# Nanobody changes against a DUF2442 protein

The target is a DUF2442 domain-containing protein from Paraburkholderia.

Target sequence, possibly one domain of the protein: MRGVVFDLRFDNTHLLLNLSDGQSVRFPLNWFPVLKAATATEREHFAISLDQQQLFWPEIDEDLNVAALL

Starting nanobody (VHH) binder, numbered sequentially along the chain: QVQLVESGGGLVQAGGSLRLSCAASGRTFSTMIMAWFRQAPGKEREFVAAVFPRGRTVYADSVKGRFTISRDNAKNTVFLQMNSLKPEDTAVYYCAAIDLSYNVTDVDNPHYWGQGTQVTVSS

The two are predicted to dock like this:
Amino acid sequence: MRGVVFDLRFDNTHLLLNLSDGQSVRFPLNWFPVLKAATATEREHFAISLDQQQLFWPEIDEDLNVAALL
Amino acid sequence: QVQLVESGGGLVQAGGSLRLSCAASGRTFSTMIMAWFRQAPGKEREFVAAVFPRGRTVYADSVKGRFTISRDNAKNTVFLQMNSLKPEDTAVYYCAAIDLSYNVTDVDNPHYWGQGTQVTVSS
């Protein structure tokens, strides 16, 4: 059983997905073309869904289903 | 712990097609991200494609539209269908697995690698 999304962080080349069960996964931004093309400010402007299973970026029209990444 | 064996490589003319297979044994295949990387002579290993446990796929720009990655969880097998092959696709192709059960995982550094299969595309 994996946790739900607790936090999401970025650097210049990766995103770091932190889960509620203490797990962390680093993904290259190249795997997410809309996020890669966005500015650092746009990437930081995300919301986490109430069930903590989805991430939304309204400024760049991007949604990620975290369960599909795990 | 996990063993990966690639097959399906060979010599093919430009414009042709080839299908690579990777059989996995050992730990649970269904919870891993499976990926293909390649390494041409004198170059660093580069990412080609990945498929997540639930079927999401990712491709390098250089192969998008020409290559299709897929997985068969019942057979613990991942495939790479390579169409419209070009001489620059010539490389050793490696199957790799990223085990998401670890507490900290970096998908750029897969945990398990196969020994590789040669693909040669003649002009």
């Amino acid at each position: 059983m994996r946790g739900v999304v607790f936090d999401l962080r970025f650097d210049n080349t990766h995103l770091l997905l932190n889960l509620s069960d203490g797990q962390s996964v680093r993904f290259p931004l190249n795997w997410f073309p809309v996020l890669k093309a966005a500015t650092a400010t746009e990437r930081e402007h995300f919301a986490i869904s109430l069930d903590q299973q989805q991430l939304f970026w309204p400024e760049i029209d991007e949604d990620l289903n975290v369960a599909a990444l795990l | 712990q996990v063993q990966l064996v690639e097959s399906g490589g060979g010599l093919v003319q430009a414009g042709g097609s080839l299908r690579l297979s990777c059989a996995a044994s050992g730990r649970t295949f269904s919870t891993m991200i499976m990926a293909w990387f390649r390494q041409a002579p004198g170059k660093e290993r580069e990412f080609v494609a990945a498929v997540f446990p639930r079927g999401r796929t990712v491709y390098a720009d250089s192969v998008k539209g020409r290559f299709t990655i897929s997985r068969d969880n019942a057979k613990n097998t991942v495939f790479l269908q390579m169409n419209s092959l070009k001489p620059e696709d010539t490389a050793v192709y490696y199957c790799a697995a990223i085990d998401l059960s670890y507490n900290v995982t970096d998908v750029d550094n897969p945990h398990y690698w196969g020994q590789g299969t040669q693909v040669t595309v003649s002009s």

Every structure and binding outcome here is a computed prediction, and nothing has been measured.

## Trial 1

How does L100F+D108E, in the binder's CDR3 loop, compare with the starting design?

Result: The calculation is indifferent, so the starting design remains the current lead. F100 keeps leucine's contact with target L70 and also reaches target R2 and V25. E108, like aspartate, hydrogen-bonds to target H14 and rests against H14 and P28. Binder R54 picks up target A68, but the added contacts bring no net advantage.

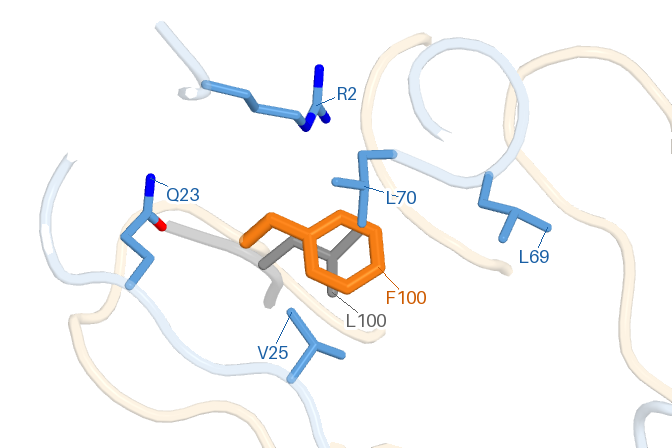
L100F is shown with the old side chain in gray, the new one in orange, and target R2, Q23, V25, L69 and L70 in blue. These views use one predicted model apiece and draw its polar contacts as dashes; the text follows the consensus of the predictions, so the two can differ.

## Trial 2

What does T105V do in CDR3?

Result: The calculation strongly favors it, and it becomes the current lead. Both residues lie against target V25 and form backbone hydrogen bonds with the target strand at S24 and R26. Valine replaces threonine's hydroxyl with a methyl group, which probably suits the nonpolar V25 while keeping a branched shape suited to strand pairing. The backbones of binder L100 and Y102 also gain hydrogen bonds to target Q23.

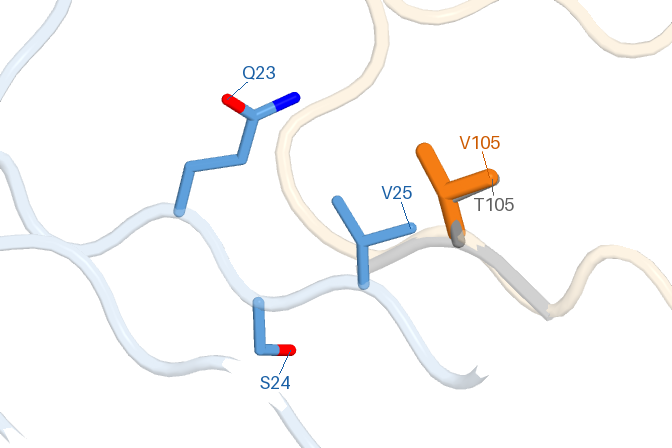
T105V appears beside target Q23, S24 and V25.

## Trial 3

How does D106W fare at the next CDR3 position?

Result: It is strongly disfavored, and the current lead stands. D106 lies against target R26 and forms a salt bridge with it. Tryptophan touches target R26 and H14 but has no negative charge, so losing the salt bridge is the likely cost. Elsewhere, binder D108 gains contact with target P28, while binder L100 loses target V25.

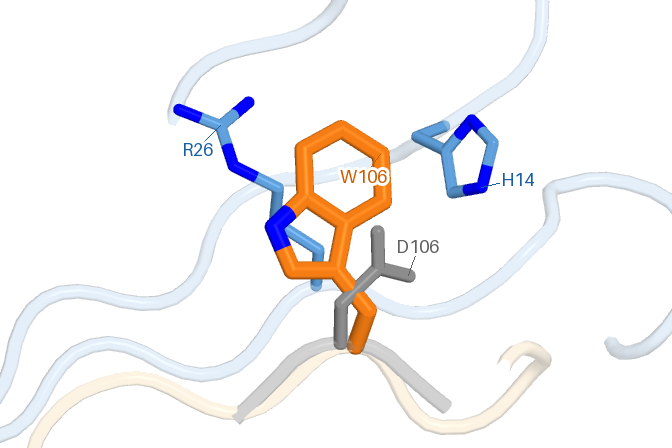
D106W is drawn with target H14 and R26.

## Trial 4

What happens with A50Y+L100S, in CDR2 and CDR3?

Result: The pair is strongly disfavored and is dropped. In the current lead, A50 touches target W31, while L100 touches target V25 and L70 and hydrogen-bonds through its backbone to target R2 and Q23. The variant cannot be placed reliably on the target. Tyrosine may crowd W31 and serine may give up nonpolar contact, but their effects are not separated.

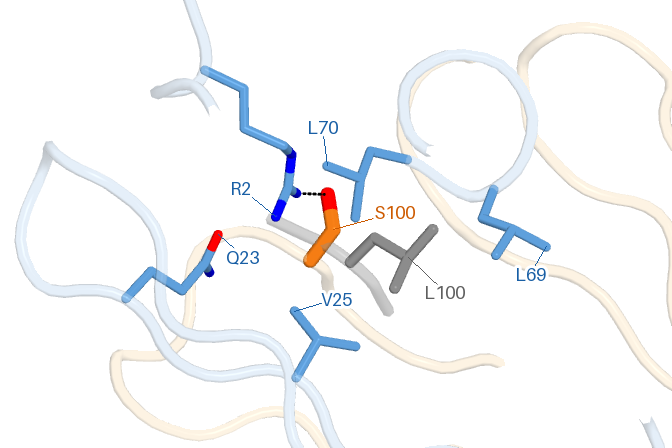
L100S is shown among target R2, Q23, V25, L69 and L70.

## Trial 5

What is the effect of N103G in CDR3?

Result: The calculation disfavors it, so N103 stays. Glycine keeps the same main-chain hydrogen bonding with target S24, and the contacts do not explain the decline. One possibility is that glycine's flexibility makes this stretch harder to hold against the target strand.

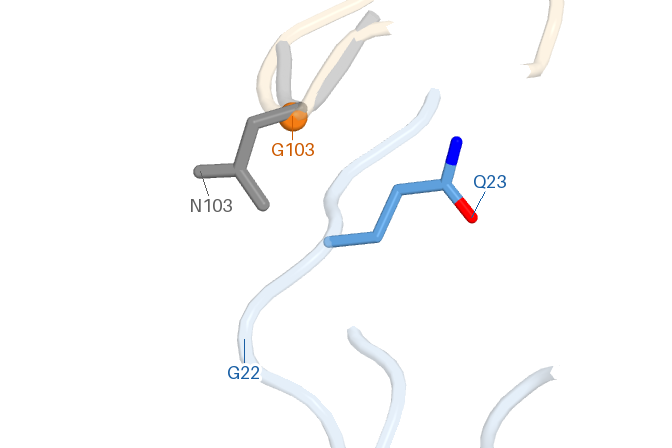
N103G appears near target G22 and Q23.

## Trial 6

How does the binder respond to A50S+D108N, in CDR2 and CDR3?

Result: This combination is heavily disfavored and is set aside. Beforehand, A50 meets target W31, and D108 touches and hydrogen-bonds to target H14. Afterward, the predicted complex is too uncertain to read. A hydroxyl beside the tryptophan ring or the loss of charge at 108 could be responsible, as could both.

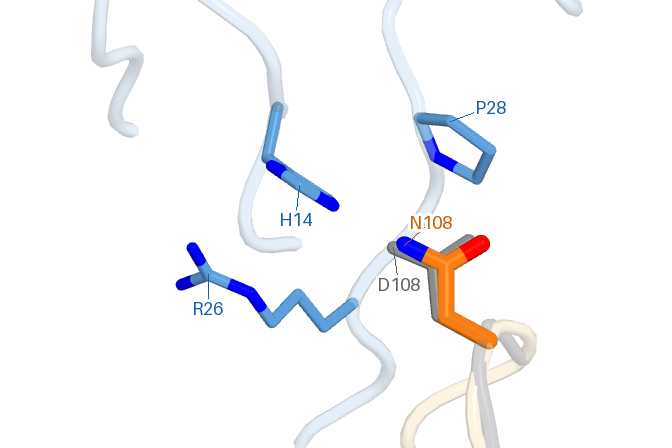
D108N is drawn with target H14, R26 and P28.

## Trial 7

What follows from L100I in CDR3?

Result: It is strongly disfavored, and leucine is retained. I100 still touches target L70 and keeps the backbone hydrogen bond to target Q23, but loses the bond to target R2 and the contact with target V25. Binder P53 also parts from L70. Since these side chains are isomers, shape is the likely issue: isoleucine branches closer to the backbone.

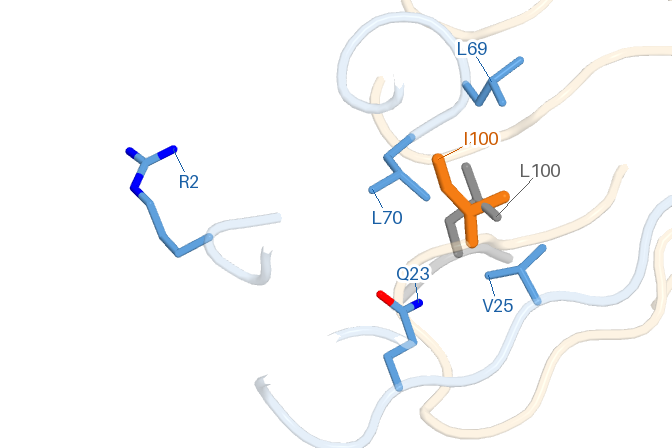
L100I is shown with target R2, Q23, V25, L69 and L70.

## Trial 8

How does Y102F, in CDR3, compare with the current lead?

Result: It is neither favored nor disfavored, and Y102 stays. Either residue hydrogen-bonds to target Q23 through its backbone. That bond does not involve tyrosine's hydroxyl, which may explain why removing the group matters so little.

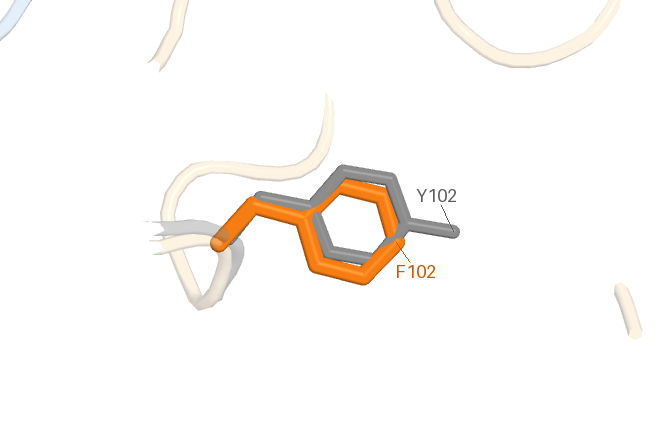
Y102F is shown with no target residue near enough to draw.

## Trial 9

What does F52I+L100I do across CDR2 and CDR3?

Result: The calculation strongly disfavors the pair, and neither change is kept. F52 normally sits against the hydrophobic target residues F27, W31 and L69, and L100 against target V25 and L70. No dependable arrangement emerges for the variant. L100I is already strongly disfavored alone, so this trial cannot show what F52I costs.

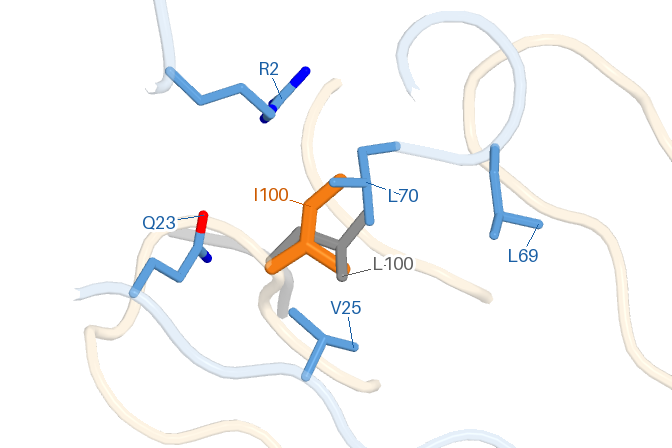
L100I appears among target R2, Q23, V25, L69 and L70.

## Trial 10

How does I33V+D106F fare, in CDR1 and CDR3?

Result: It is disfavored by a wide margin, leaving the current lead in place. There, I33 touches target W31 and D106 pairs with the positive charge of target R26. The variant's contacts cannot be assigned with confidence. Phenylalanine cannot form the salt bridge, echoing D106W, although shortening residue 33 may also contribute.

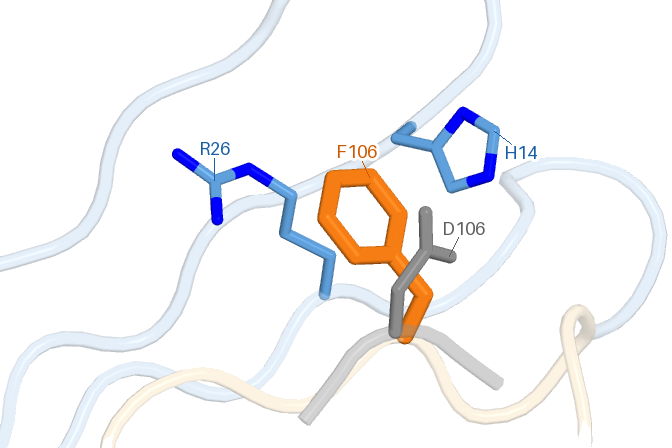
D106F is drawn beside target H14 and R26.

## Trial 11

What happens with L100G in CDR3?

Result: Glycine is strongly disfavored and is not adopted. It removes the side chain that meets target V25 and L70, and the binder no longer has a trustworthy predicted position. Glycine could in principle keep the backbone bonds to target R2 and Q23, so lost packing or a looser loop is the plausible cause.

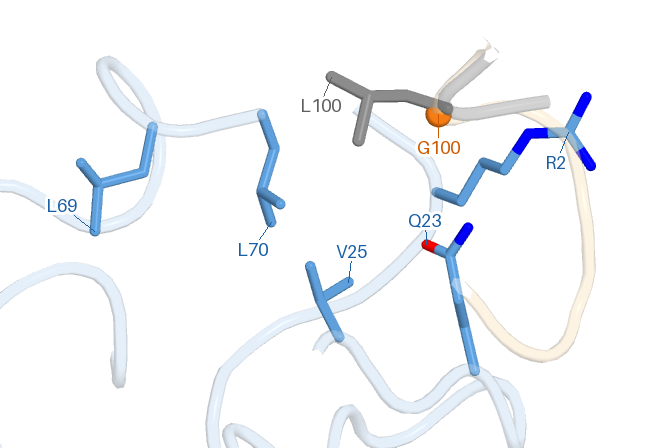
L100G is shown with target R2, Q23, V25, L69 and L70.

## Trial 12

What is the effect of P53L in CDR2?

Result: The change is disfavored, and proline stays. Both side chains touch target L70, so the contacts offer no explanation. Proline's ring restricts the backbone and may help shape CDR2 in a way that leucine cannot.

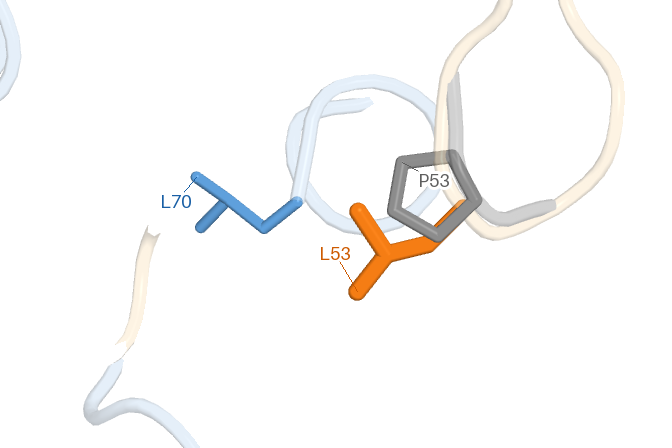
P53L appears next to target L70.

## Trial 13

How does the binder respond to S101D in CDR3?

Result: The calculation disfavors it, and the current lead is unchanged. Serine and aspartate each only graze target R2, so the new charge yields no salt bridge. Meanwhile, binder P53 loses target L70 and binder L100 loses target V25, suggesting that aspartate disturbs the nearby packing.

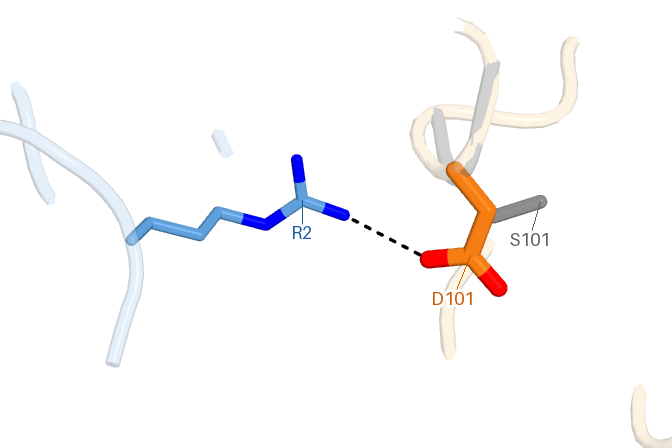
S101D is drawn with target R2.

## Trial 14

What follows from F52M in CDR2?

Result: The calculation has no clear preference, so F52 remains. Methionine keeps the contacts with target W31 and L69 but misses target F27. Binder I33 also loses W31, while binder D108 gains target P28. A flexible hydrophobic side chain seems able to do much of the ring's job here.

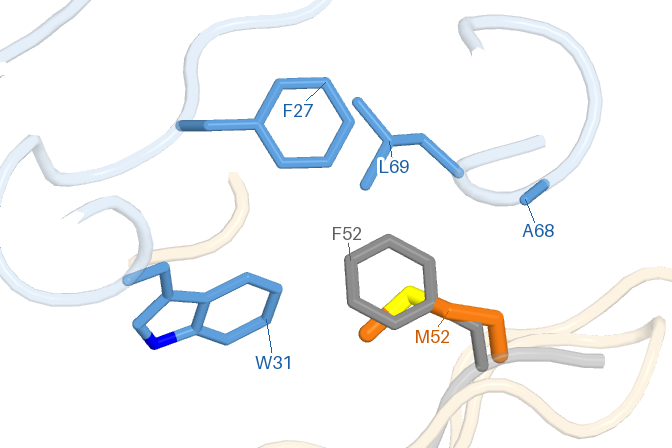
F52M is shown among target F27, W31, A68 and L69.

## Trial 15

What does V107Y do in CDR3?

Result: It is strongly disfavored and is discarded. V107 pairs its backbone with that of target R26 and tucks its side chain against target F27, P28 and W31. With tyrosine, no reliable complex is predicted. The much larger ring probably overfills this space and may pull the paired backbones apart.

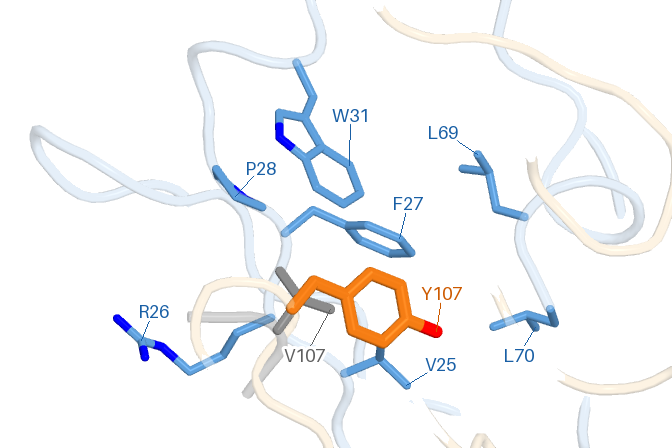
V107Y appears with target V25, R26, F27, P28, W31, L69 and L70.

## Trial 16

How does R54G+N103G fare, in CDR2 and CDR3?

Result: The calculation heavily disfavors it, and the current lead holds. Before the changes, R54 touches target A67 and N103 bonds backbone to backbone with target S24. The variant's placement is uncertain. N103G alone is less damaging, which suggests that R54G adds a cost, perhaps through lost contact or extra flexibility.

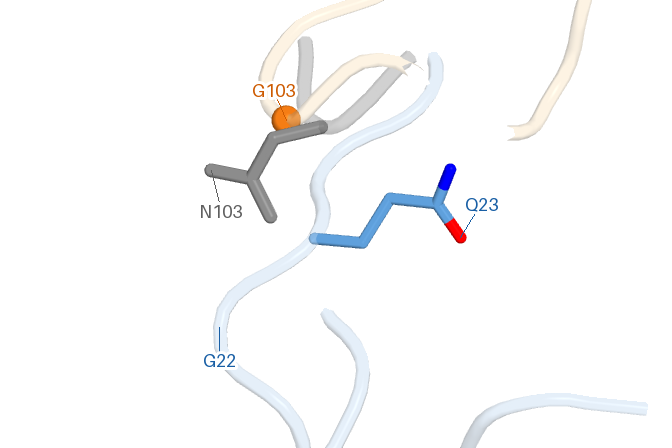
N103G is drawn near target G22 and Q23.

## Trial 17

What happens with D108E alone in CDR3?

Result: It is favored and joins T105V in the current lead. Glutamate keeps the hydrogen bond to target H14, while its packing shifts from H14 to target P28. Its extra length may let it reach both more comfortably. Binder R56 moves from target L69 to target F32, and binder P53 and L100 lose target L70 and V25, respectively.

The same change appears in the neutral trial 1, but there it comes with L100F and without T105V, and either difference could hide its benefit.

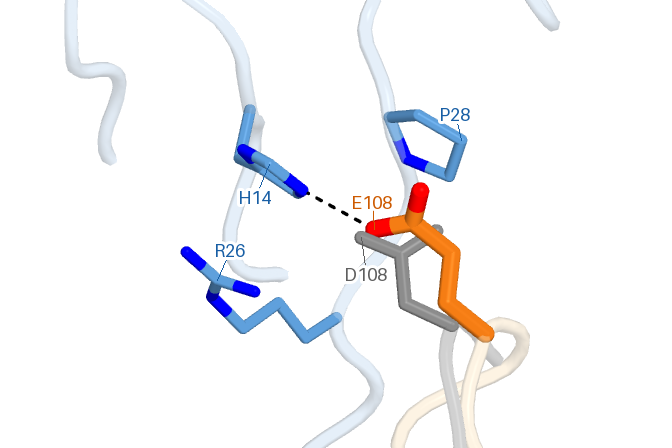
D108E is shown beside target H14, R26 and P28.

## Trial 18

What is the effect of E108H at that same position?

Result: Histidine is strongly disfavored, so glutamate stays. E108 hydrogen-bonds to target H14 and leans on target P28, whereas the variant has no convincing predicted fit. A rigid, mostly neutral ring may be a poor substitute for a flexible acidic side chain beside H14.

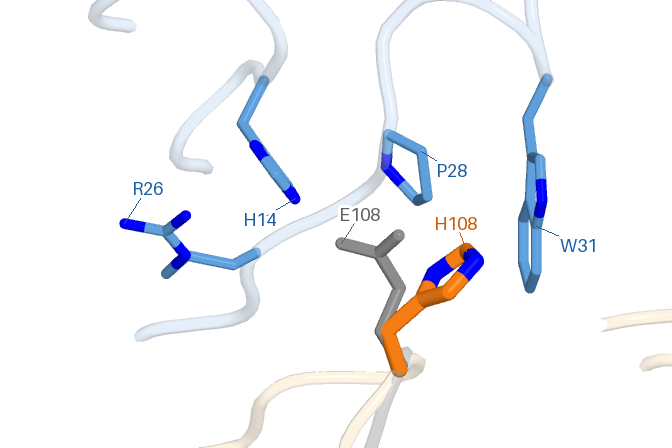
E108H appears with target H14, R26, P28 and W31.

## Trial 19

How does R56H+N103R, in CDR2 and CDR3, compare with the current lead?

Result: The calculation favors the pair, and both changes are carried forward. H56 rests against target L69, whereas R56 touches target F32. R103 preserves the backbone pairing with target S24 and adds a hydrogen bond from its side chain to the backbone of target G22. Arginine's reach may help secure this end of the strand, but neither change is tested alone, so the credit cannot be divided.

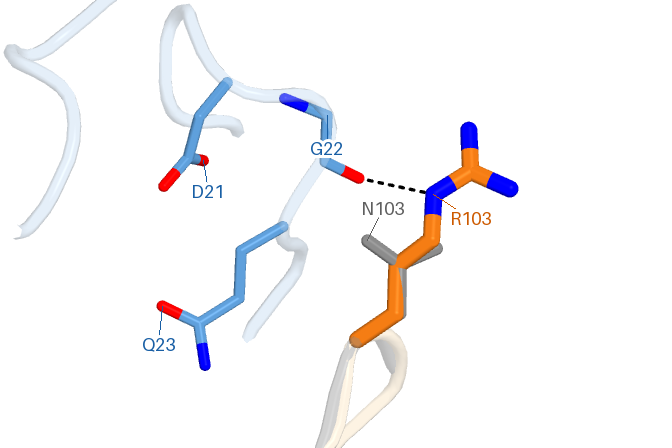
N103R is drawn with target D21, G22 and Q23.

## The final design

The best design overall carries R56H+N103R+T105V+D108E. The calculation strongly favors it over the start, and its interface is predicted with confidence.

Final sequence: QVQLVESGGGLVQAGGSLRLSCAASGRTFSTMIMAWFRQAPGKEREFVAAVFPRGHTVYADSVKGRFTISRDNAKNTVFLQMNSLKPEDTAVYYCAAIDLSYRVVDVENPHYWGQGTQVTVSS

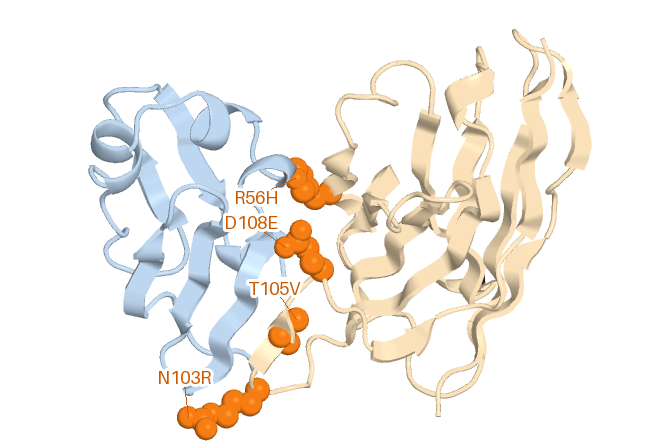
The final complex shows the target in pale blue, the binder in pale orange, and the side chains that differ from the start as orange spheres.

## What this target wants from a binder

The predictions favor a CDR3 whose backbone, at positions 103, 105 and 107, pairs with the target strand at S24 and R26. Along this stretch they prefer nonpolar V105 against target V25, acidic D106 opposite target R26, compact V107 against target F27, P28 and W31, and E108 reaching target H14. Binder R103 is favored together with H56.

The favored designs also surround target W31 with the binder's nonpolar I33, F47, A50, F52 and V58, with methionine tolerated at 52. Leucine at binder position 100 is much preferred to isoleucine or glycine, although its remaining contact in the final model is a backbone bond to target Q23.

In the binder, the predictions argue against aromatic replacements for D106, tyrosine at 107, histidine at 108, glycine at 103, aspartate at 101 and leucine at 53. Overall, they favor side chains that match the local shape and charge while preserving the backbone pairing.